# Substitutions in a minibinder against a DUF2487 protein

The target is a DUF2487 domain-containing protein from Bacillales.

Target sequence: MNWNVKDIEVFEAEKAYIDTAVIPLIPVDFGDDIRNSGAQSEFINLLTMHLEKQFKGRMMMTPAFTYRMNGGKEDDVSRLSLWAGELSESGVKHIFYLTADSGWKQVEERMDDRLIWVPSIPLENLDDQYKHSIMEDQVKQLLNVIVQKWQKNS

Starting binder: SLQKLLLLRARFKNTDKDLKELKKQLDEDGEMTEQDRKESSIVRKAAEALLKMIDSLLENEKFTPAQVKEIKDKKEYLKGRIEEVLGQ

Co-folded model of the target and the binder:
Amino acid sequence: MNWNVKDIEVFEAEKAYIDTAVIPLIPVDFGDDIRNSGAQSEFINLLTMHLEKQFKGRMMMTPAFTYRMNGGKEDDVSRLSLWAGELSESGVKHIFYLTADSGWKQVEERMDDRLIWVPSIPLENLDDQYKHSIMEDQVKQLLNVIVQKWQKNS
Amino acid sequence: SLQKLLLLRARFKNTDKDLKELKKQLDEDGEMTEQDRKESSIVRKAAEALLKMIDSLLENEKFTPAQVKEIKDKKEYLKGRIEEVLGQ
């Protein structure tokens, strides 16, 4: 499920089955890490698209949560907690934050076990078939992490 | 080719950061958890893809001798970090 009017109507009607929200964490940098922030953004958007295809009937992909890649994460954690609180109040049982930025691991203990870190993989020199294969493999590994977290939160 | 070198530098910096954060986590945990195994597997794949990117750039792009040395030094550093953190 994606964040558009059509899918939101399904989400509202099927909350018992669409019980999970995934918040993509998208970094921004305007200095020395501008290229890395763009590469991570591209990777997370692609990973989110593949994840949604696998779980259309169970997951809602929220709009991206954007943040300063090299800023302190204290305010960002607080803002994410507000998103998660409102999603929980709306009936969402499981909330995950999807990131390629290992900097989030430094504050992971404040994120209610919602953080899922998937390292960015360089895809620029790979043909489209190999890119697709890598993304499918990463989605399979991500699914195993999500299933494990679902079991912990039950 | 300069654009590709700048991208390689960015990818290298990111992968080195990821390896450092993973090493810190593994040392703090002491005993390998299932989460540690999954994250180690993913970081290994990312690092190996970066080694493939390096090889492709050295084969398919023209760099100055100084740039070639930089790229080869990064390759050897990365191989050593993979072994140190992930164990071959």
């Amino acid at each position: 499920m994606n964040w558009n009017v059509k899918d939101i109507e399904v989400f509202e009607a099927e909350k018992a089955y669409i019980d999970t929200a995934v918040i993509p964490l998208i970094p921004v940098d305007f200095g020395d890490d501008i290229r890395n922030s763009g590469a991570q953004s591209e990777f997370i958007n692609l990973l989110t698209m593949h994840l949604e295809k696998q779980f259309k009937g169970r997951m809602m992909m929220t709009p991206a949560f954007t943040y300063r890649m090299n800023g302190g994460k204290e305010d960002d954690v607080s803002r994410l907690s507000l998103w998660a609180g409102e999603l929980s109040e709306s009936g969402v049982k499981h909330i995950f934050y999807l990131t390629a930025d290992s900097g989030w691991k430094q504050v992971e203990e404040r994120m209610d076990d919602r953080l899922i870190w998937v390292p960015s993989i360089p895809l620029e020199n790979l043909d489209d078939q190999y890119k697709h294969s890598i993304m499918e493999d990463q989605v399979k590994q991500l699914l195993n992490v999500i299933v494990q977290k679902w079991q912990k939160n039950s | 080719s300069l654009q590709k070198l700048l991208l390689l530098r960015a990818r290298f910096k990111n992968t080195d950061k990821d390896l450092k954060e993973l090493k810190k986590q593994l040392d703090e945990d002491g005993e390998m958890t299932e989460q540690d195994r999954k994250e180690s597997s993913i970081v290994r794949k990312a690092a190996e893809a970066l080694l493939k990117m390096i090889d492709s750039l050295l084969e398919n792009e023209k760099f100055t001798p100084a740039q070639v040395k930089e790229i080869k030094d990064k390759k050897e550093y990365l191989k050593g970090r993979i072994e140190e953190v992930l164990g071959q």

All structures and binding effects here are computed predictions that only experiments could confirm.

## L6R/R11N/K13Y/A46N

Problem: How does L6R/R11N/K13Y/A46N compare with the starting binder?

Solution: It is a far poorer predicted binder, and the start remains the running best. Originally, Leu6, Arg11 and Lys13 in binder helix 1 meet target Arg35, Glu124 and Asp33, respectively, while Ala46 in helix 2 touches target Ile121. The variant cannot be placed reliably. Losing the Arg11 and Lys13 salt bridges may contribute, but no substitution is isolated.

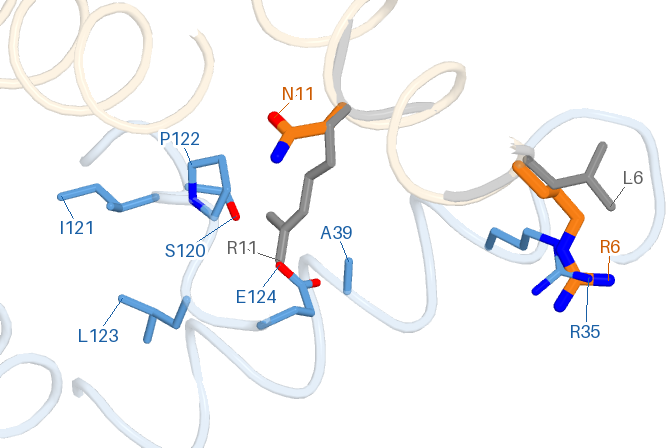
R11N and L6R overlaid on the earlier pose near target Glu124 and Arg35, with old side chains gray, new ones orange and target residues blue. The close-ups each come from a single predicted structure, whose polar contacts are dashed; the description keeps to bonds found in a majority of the models.

## N14Q/A49W

Problem: What does N14Q/A49W do?

Solution: Predicted binding is greatly reduced. Binder Asn14 hydrogen-bonds to target Gln40, and Ala49 grazes target Ile121 and Pro122. Either larger replacement might crowd the interface, but there is no dependable model of the variant's complex to check.

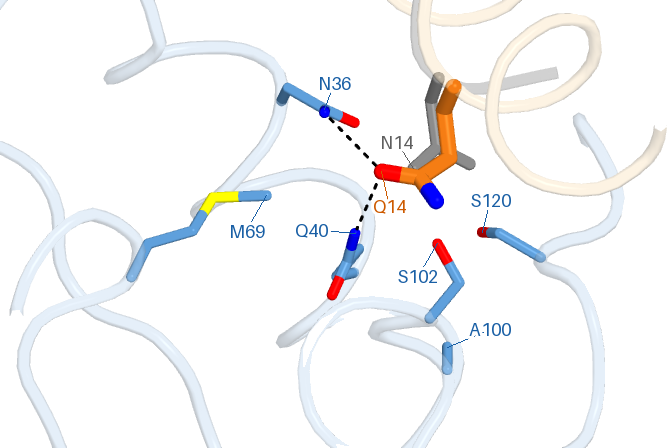
N14Q near target Asn36 and Gln40.

## R11Y/E21T/K38V/A46F

Problem: How does R11Y/E21T/K38V/A46F fare?

Solution: Predicted binding is essentially unchanged, so the start stays. Binder Tyr11 replaces a salt bridge to target Glu124 with a hydrogen bond, and Thr21 bonds to target Ser102. Val38 trades a bond to target Gln148 for packing against Gln141 and Val145, while Phe46 spreads onto target Pro119 and Gln138. Gains and losses may cancel.

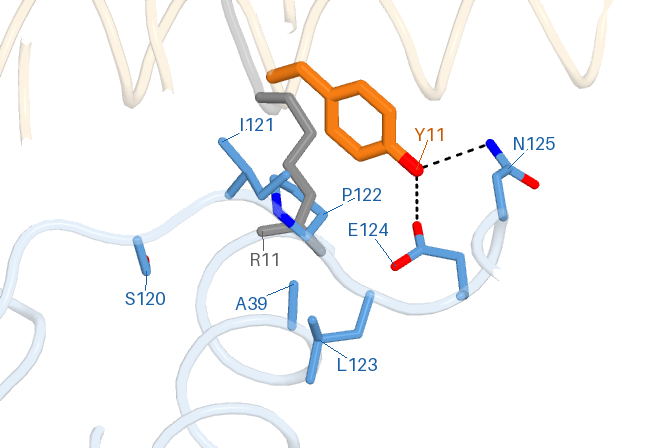
R11Y near target Pro122 and Glu124.

## I42F

Problem: What follows from I42F in helix 2?

Solution: The modelled interface improves greatly, and this variant becomes the running best. Binder Ile42 rests on target Pro119, whereas Phe42 also reaches target Val118, Gln138 and Gln141. The broad aromatic ring probably fills space between the target's strand and helix that isoleucine leaves open.

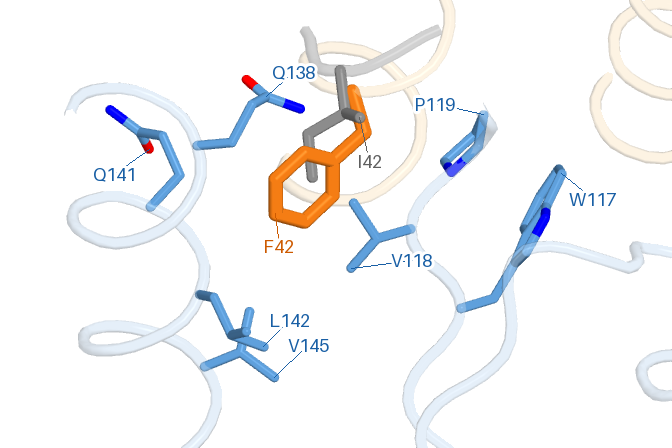
I42F near target Val118, Pro119, Gln138 and Gln141.

## K17Y

Problem: How does K17Y in helix 1 affect the complex?

Solution: It is predicted to destabilize the complex and is dropped. Binder Lys17 forms a salt bridge with target Asp101, while Tyr17 finds no lasting partner. A neutral ring apparently cannot replace the positive charge beside this acidic loop residue.

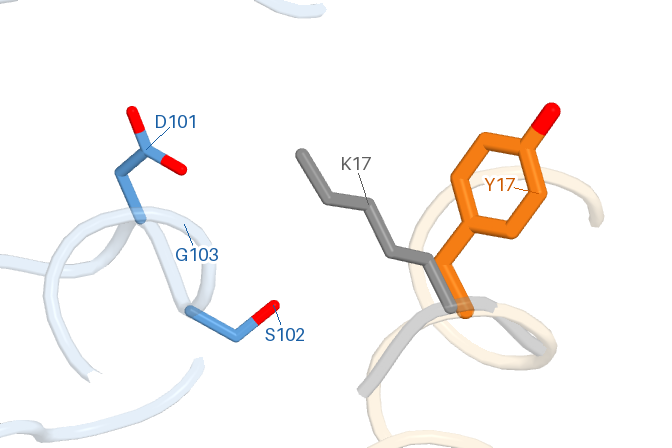
K17Y near target Asp101.

## F42K

Problem: What happens with F42K?

Solution: The variant is expected to be a much weaker binder, and Phe42 stays. No reliable bound arrangement emerges. Lysine probably cannot reproduce the ring's packing against target Val118 and Pro119, and burying its charge would be costly.

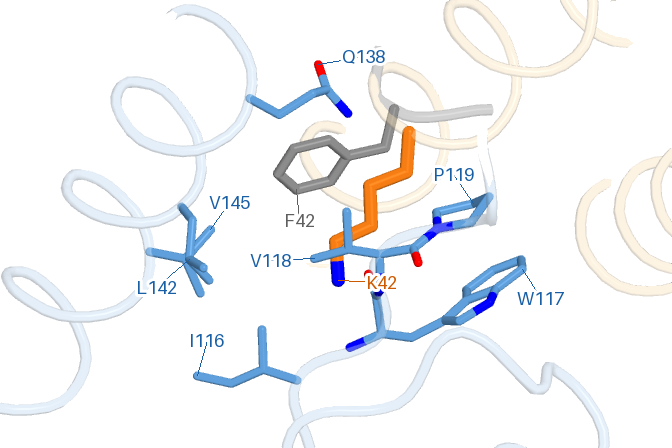
F42K overlaid on the earlier pose near target Val118 and Pro119.

## R11H/E21Q

Problem: How does R11H/E21Q in helix 1 compare with the running best?

Solution: It is a better predicted binder, and both substitutions carry forward. Binder His11 hydrogen-bonds to target Glu124, giving up arginine's salt bridge and its bond to target Ser120. Gln21 keeps glutamate's packing against target Ser102 and Lys105, adding contact with Trp117 and a hydrogen bond to Gln106. The neutral amide may suit this patch, though the two effects are not separated.

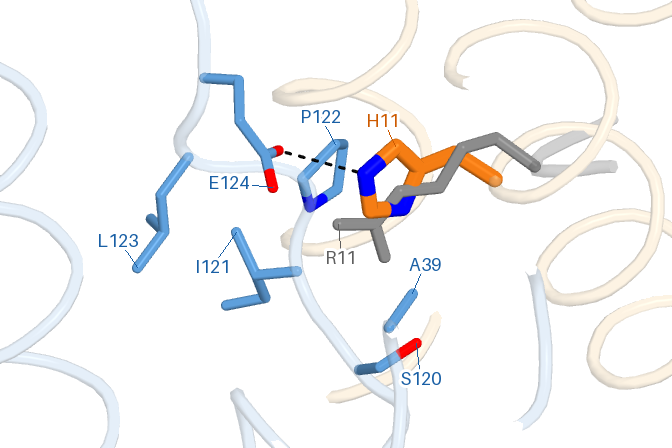
R11H near target Ser120, Pro122 and Glu124.

## L22R

Problem: What is the effect of L22R in helix 1?

Solution: The modelled interface deteriorates, so Leu22 stays. Binder Leu22 only brushes target Trp117. Arg22 lies against that ring, but binder Gln21 and Lys24 lose their hydrogen bonds to target Gln106, suggesting that the long, charged side chain unsettles its neighbors.

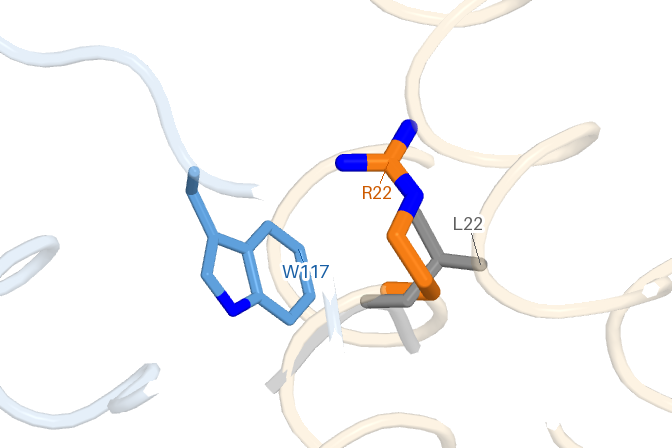
L22R near target Trp117.

## H11R/Q21V

Problem: Does H11R/Q21V alter predicted binding?

Solution: Predicted binding is about the same, and the running best stands. Binder Arg11 regains its bond to target Ser120 and salt bridge with Glu124, while Val21 loses glutamine's contacts with target Gln106 and Trp117. These effects may offset each other, and histidine does not appear essential.

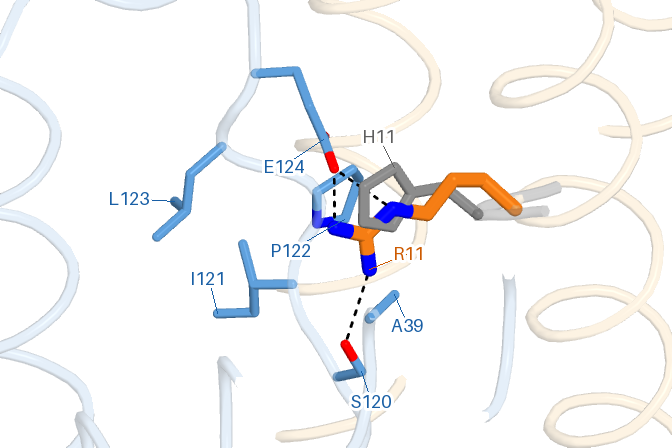
H11R near target Ser120 and Glu124.

## M53L

Problem: What does M53L in helix 2 do?

Solution: Predicted binding is effectively unchanged, and Met53 stays. Both side chains lie against target Pro122, so either hydrophobic residue seems adequate, despite some contact shifts elsewhere.

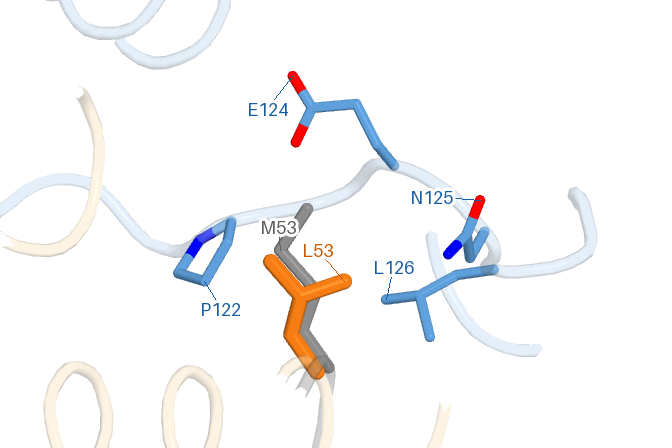
M53L near target Pro122.

## N14H

Problem: How does N14H in helix 1 fare?

Solution: Predicted binding is reduced, and Asn14 is retained. Its amide hydrogen-bonds to target Gln40 and Asn36, including the latter's backbone. Binder His14 touches both residues but bonds only to Gln40. The compact amide probably fits this polar site better than a ring.

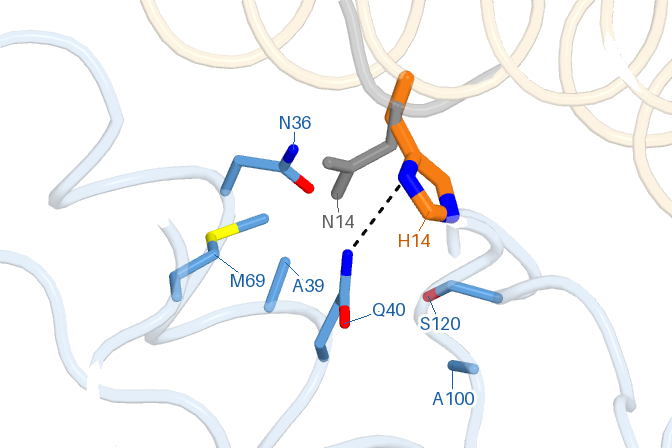
N14H near target Asn36 and Gln40.

## D18P/Q21H/L50M/L57A

Problem: What results from D18P/Q21H/L50M/L57A?

Solution: The modelled interface deteriorates sharply, and the variant is discarded. Binder Pro18 loses aspartate's hydrogen bond to target Ser102, and His21 bonds to that serine instead of target Gln106. Met50 preserves packing against target Pro122, but Ala57 loses target Asn125. Proline may distort helix 1, consistent with binder Lys17 losing its salt bridge, although it cannot be singled out.

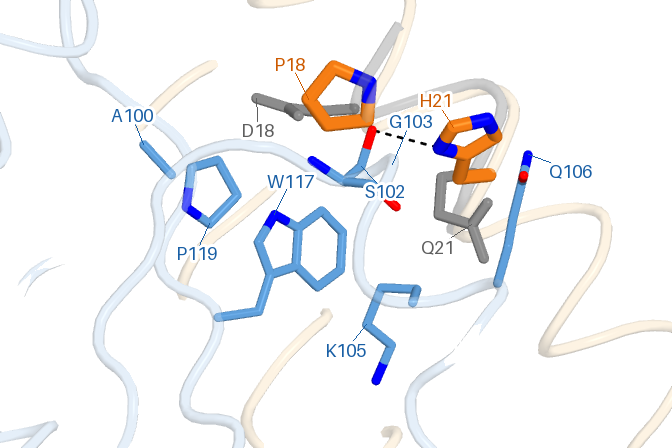
Q21H and D18P near target Ser102, Gln106 and Trp117.

## F42N/L50Y

Problem: How does F42N/L50Y in helix 2 compare?

Solution: It is a poorer predicted binder and is set aside. Binder Asn42 touches target Pro119 and hydrogen-bonds to Gln138, but loses the ring's contacts with target Val118, Gln141, Leu142 and Val145. Tyr50, like leucine, meets target Pro122. Lost hydrophobic packing at position 42 is the likelier cause, given I42F and F42K.

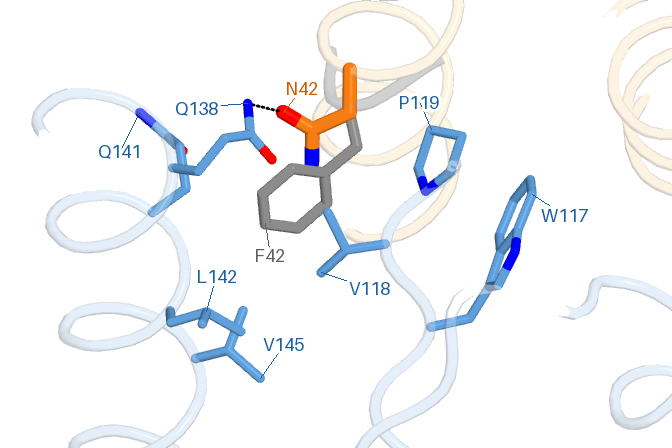
F42N near target Pro119, Gln138, Leu142 and Val145.

## D18L

Problem: What does D18L in helix 1 do?

Solution: It is predicted to destabilize the complex severely, so Asp18 stays. Binder Asp18 hydrogen-bonds to target Ser102 while touching Trp117 and Pro119. The variant's placement is uncertain, but neither leucine nor the earlier proline can form that side-chain bond, suggesting that a polar group matters here.

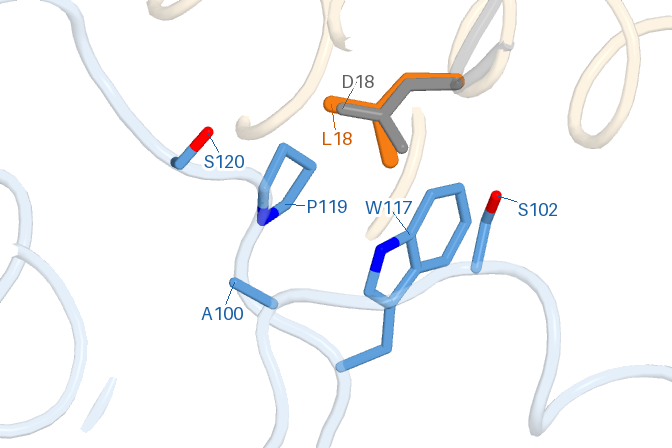
D18L overlaid on the earlier pose near target Ser102 and Trp117.

## L7N/H11R/K38N/K45T

Problem: What is the effect of L7N/H11R/K38N/K45T?

Solution: The variant is expected to be a stronger binder and becomes the running best. Binder Asn7 hydrogen-bonds to target Glu124, which leucine only touched, and Arg11 restores its links to target Glu124 and Ser120. Asn38 keeps a bond to target Gln148 and adds packing against Val145. Thr45 still meets target Gln138 but loses the salt bridge to Asp137. Polar pairing around Glu124 may help, though the credit belongs to the set.

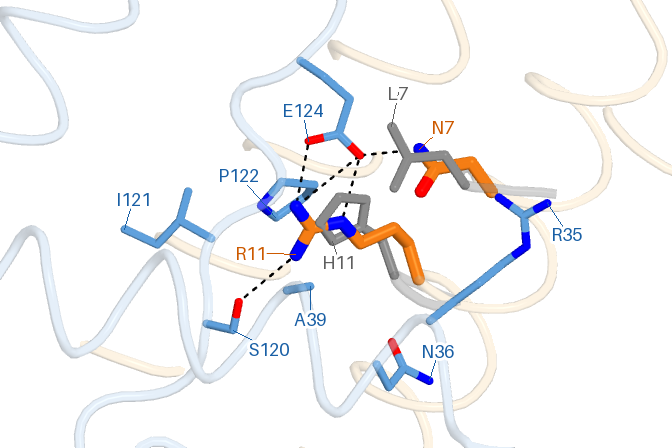
H11R and L7N near target Ser120 and Glu124.

## A46F

Problem: What happens with A46F alone in helix 2?

Solution: Predicted binding stays about level, and Ala46 is kept. Binder Phe46 extends beyond target Ile121 to Pro119, Ser120 and Pro122. Meanwhile, binder Asn7 and Gln21 lose bonds to target Glu124 and Gln106, respectively, which may offset the added packing.

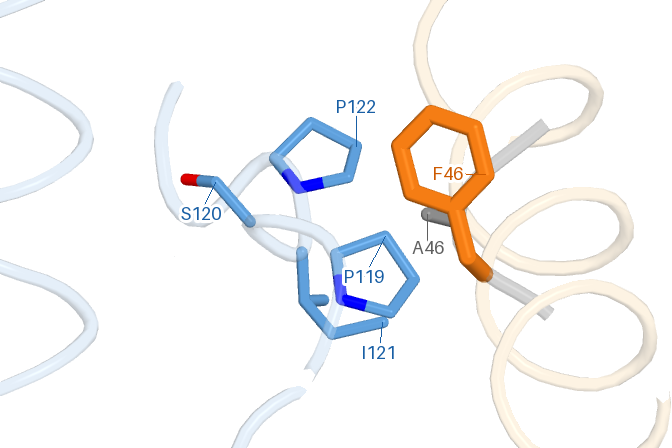
A46F near target Pro119, Ile121 and Pro122.

## Q35D/T45V

Problem: How does Q35D/T45V in helix 2 fare?

Solution: Predicted binding is essentially unchanged, and neither substitution is kept. Binder Gln35 hydrogen-bonds to target Glu108. Asp35 instead forms a salt bridge with target Lys149 but sits near the acidic Glu108 and Asp113, so attraction and repulsion may balance. Binder Val45 preserves threonine's contact with target Gln138.

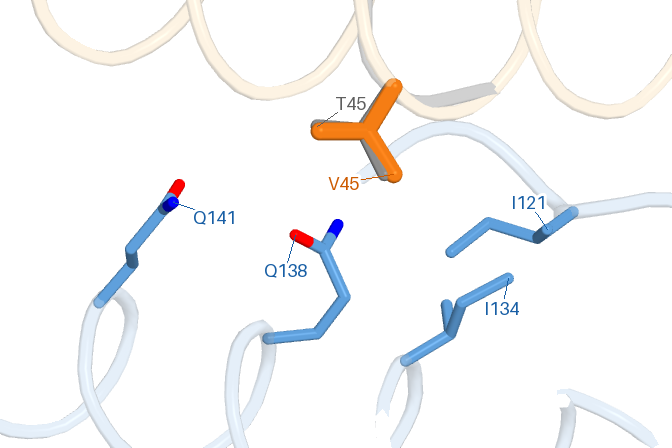
T45V near target Gln138.

## Q25L

Problem: What follows from Q25L in helix 1?

Solution: The variant is a comparable predicted binder and is not adopted. Binder Gln25 skims target Lys105 and Trp117. Leu25 settles against that lysine, but binder Lys24 loses its bond to target Gln106, possibly cancelling any gain.

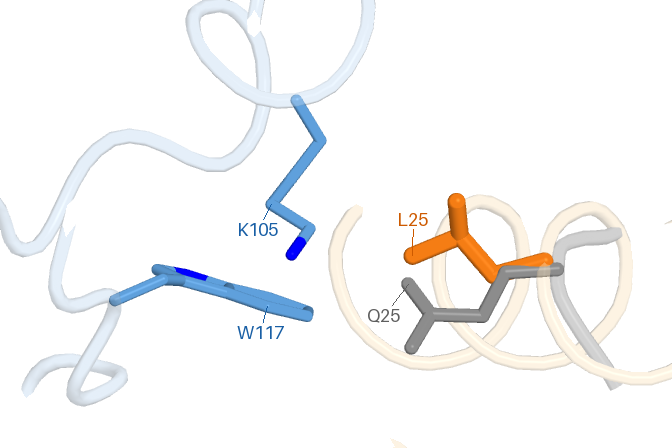
Q25L near target Lys105 and Trp117.

## L7N/E21Q/K38N/I42F/K45T

The overall best design carries L7N/E21Q/K38N/I42F/K45T and is a far better predicted binder than the start.

Final binder: SLQKLLNLRARFKNTDKDLKQLKKQLDEDGEMTEQDRNESSFVRTAAEALLKMIDSLLENEKFTPAQVKEIKDKKEYLKGRIEEVLGQ

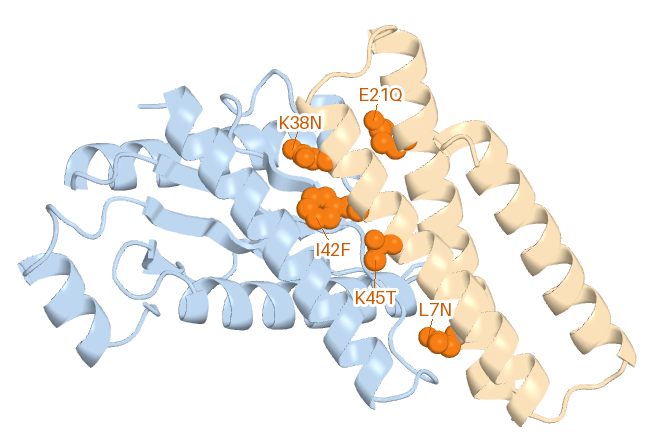
The whole final complex, with the target pale blue, the binder pale orange and side chains that differ from the start as orange spheres.

## What this target wants from a binder

The predictions most clearly favor phenylalanine at binder position 42, against target Val118, Pro119 and the neighboring helix. In binder helix 1, they favor a compact amide at 14 for target Asn36 and Gln40, a positive charge at 17 for target Asp101, and aspartate at 18 for target Ser102.

Binder Asn7, Arg11, Gln21, Asn38 and Thr45 are supported only in combinations. Phe46, Leu53 and Leu25 are each tolerated without predicted gain.

The models argue against lysine and probably small polar residues at binder position 42, bulkier residues at 14, tyrosine at 17, leucine and probably proline at 18, and arginine at 22. Extra packing appears to offer little when it costs existing hydrogen bonds.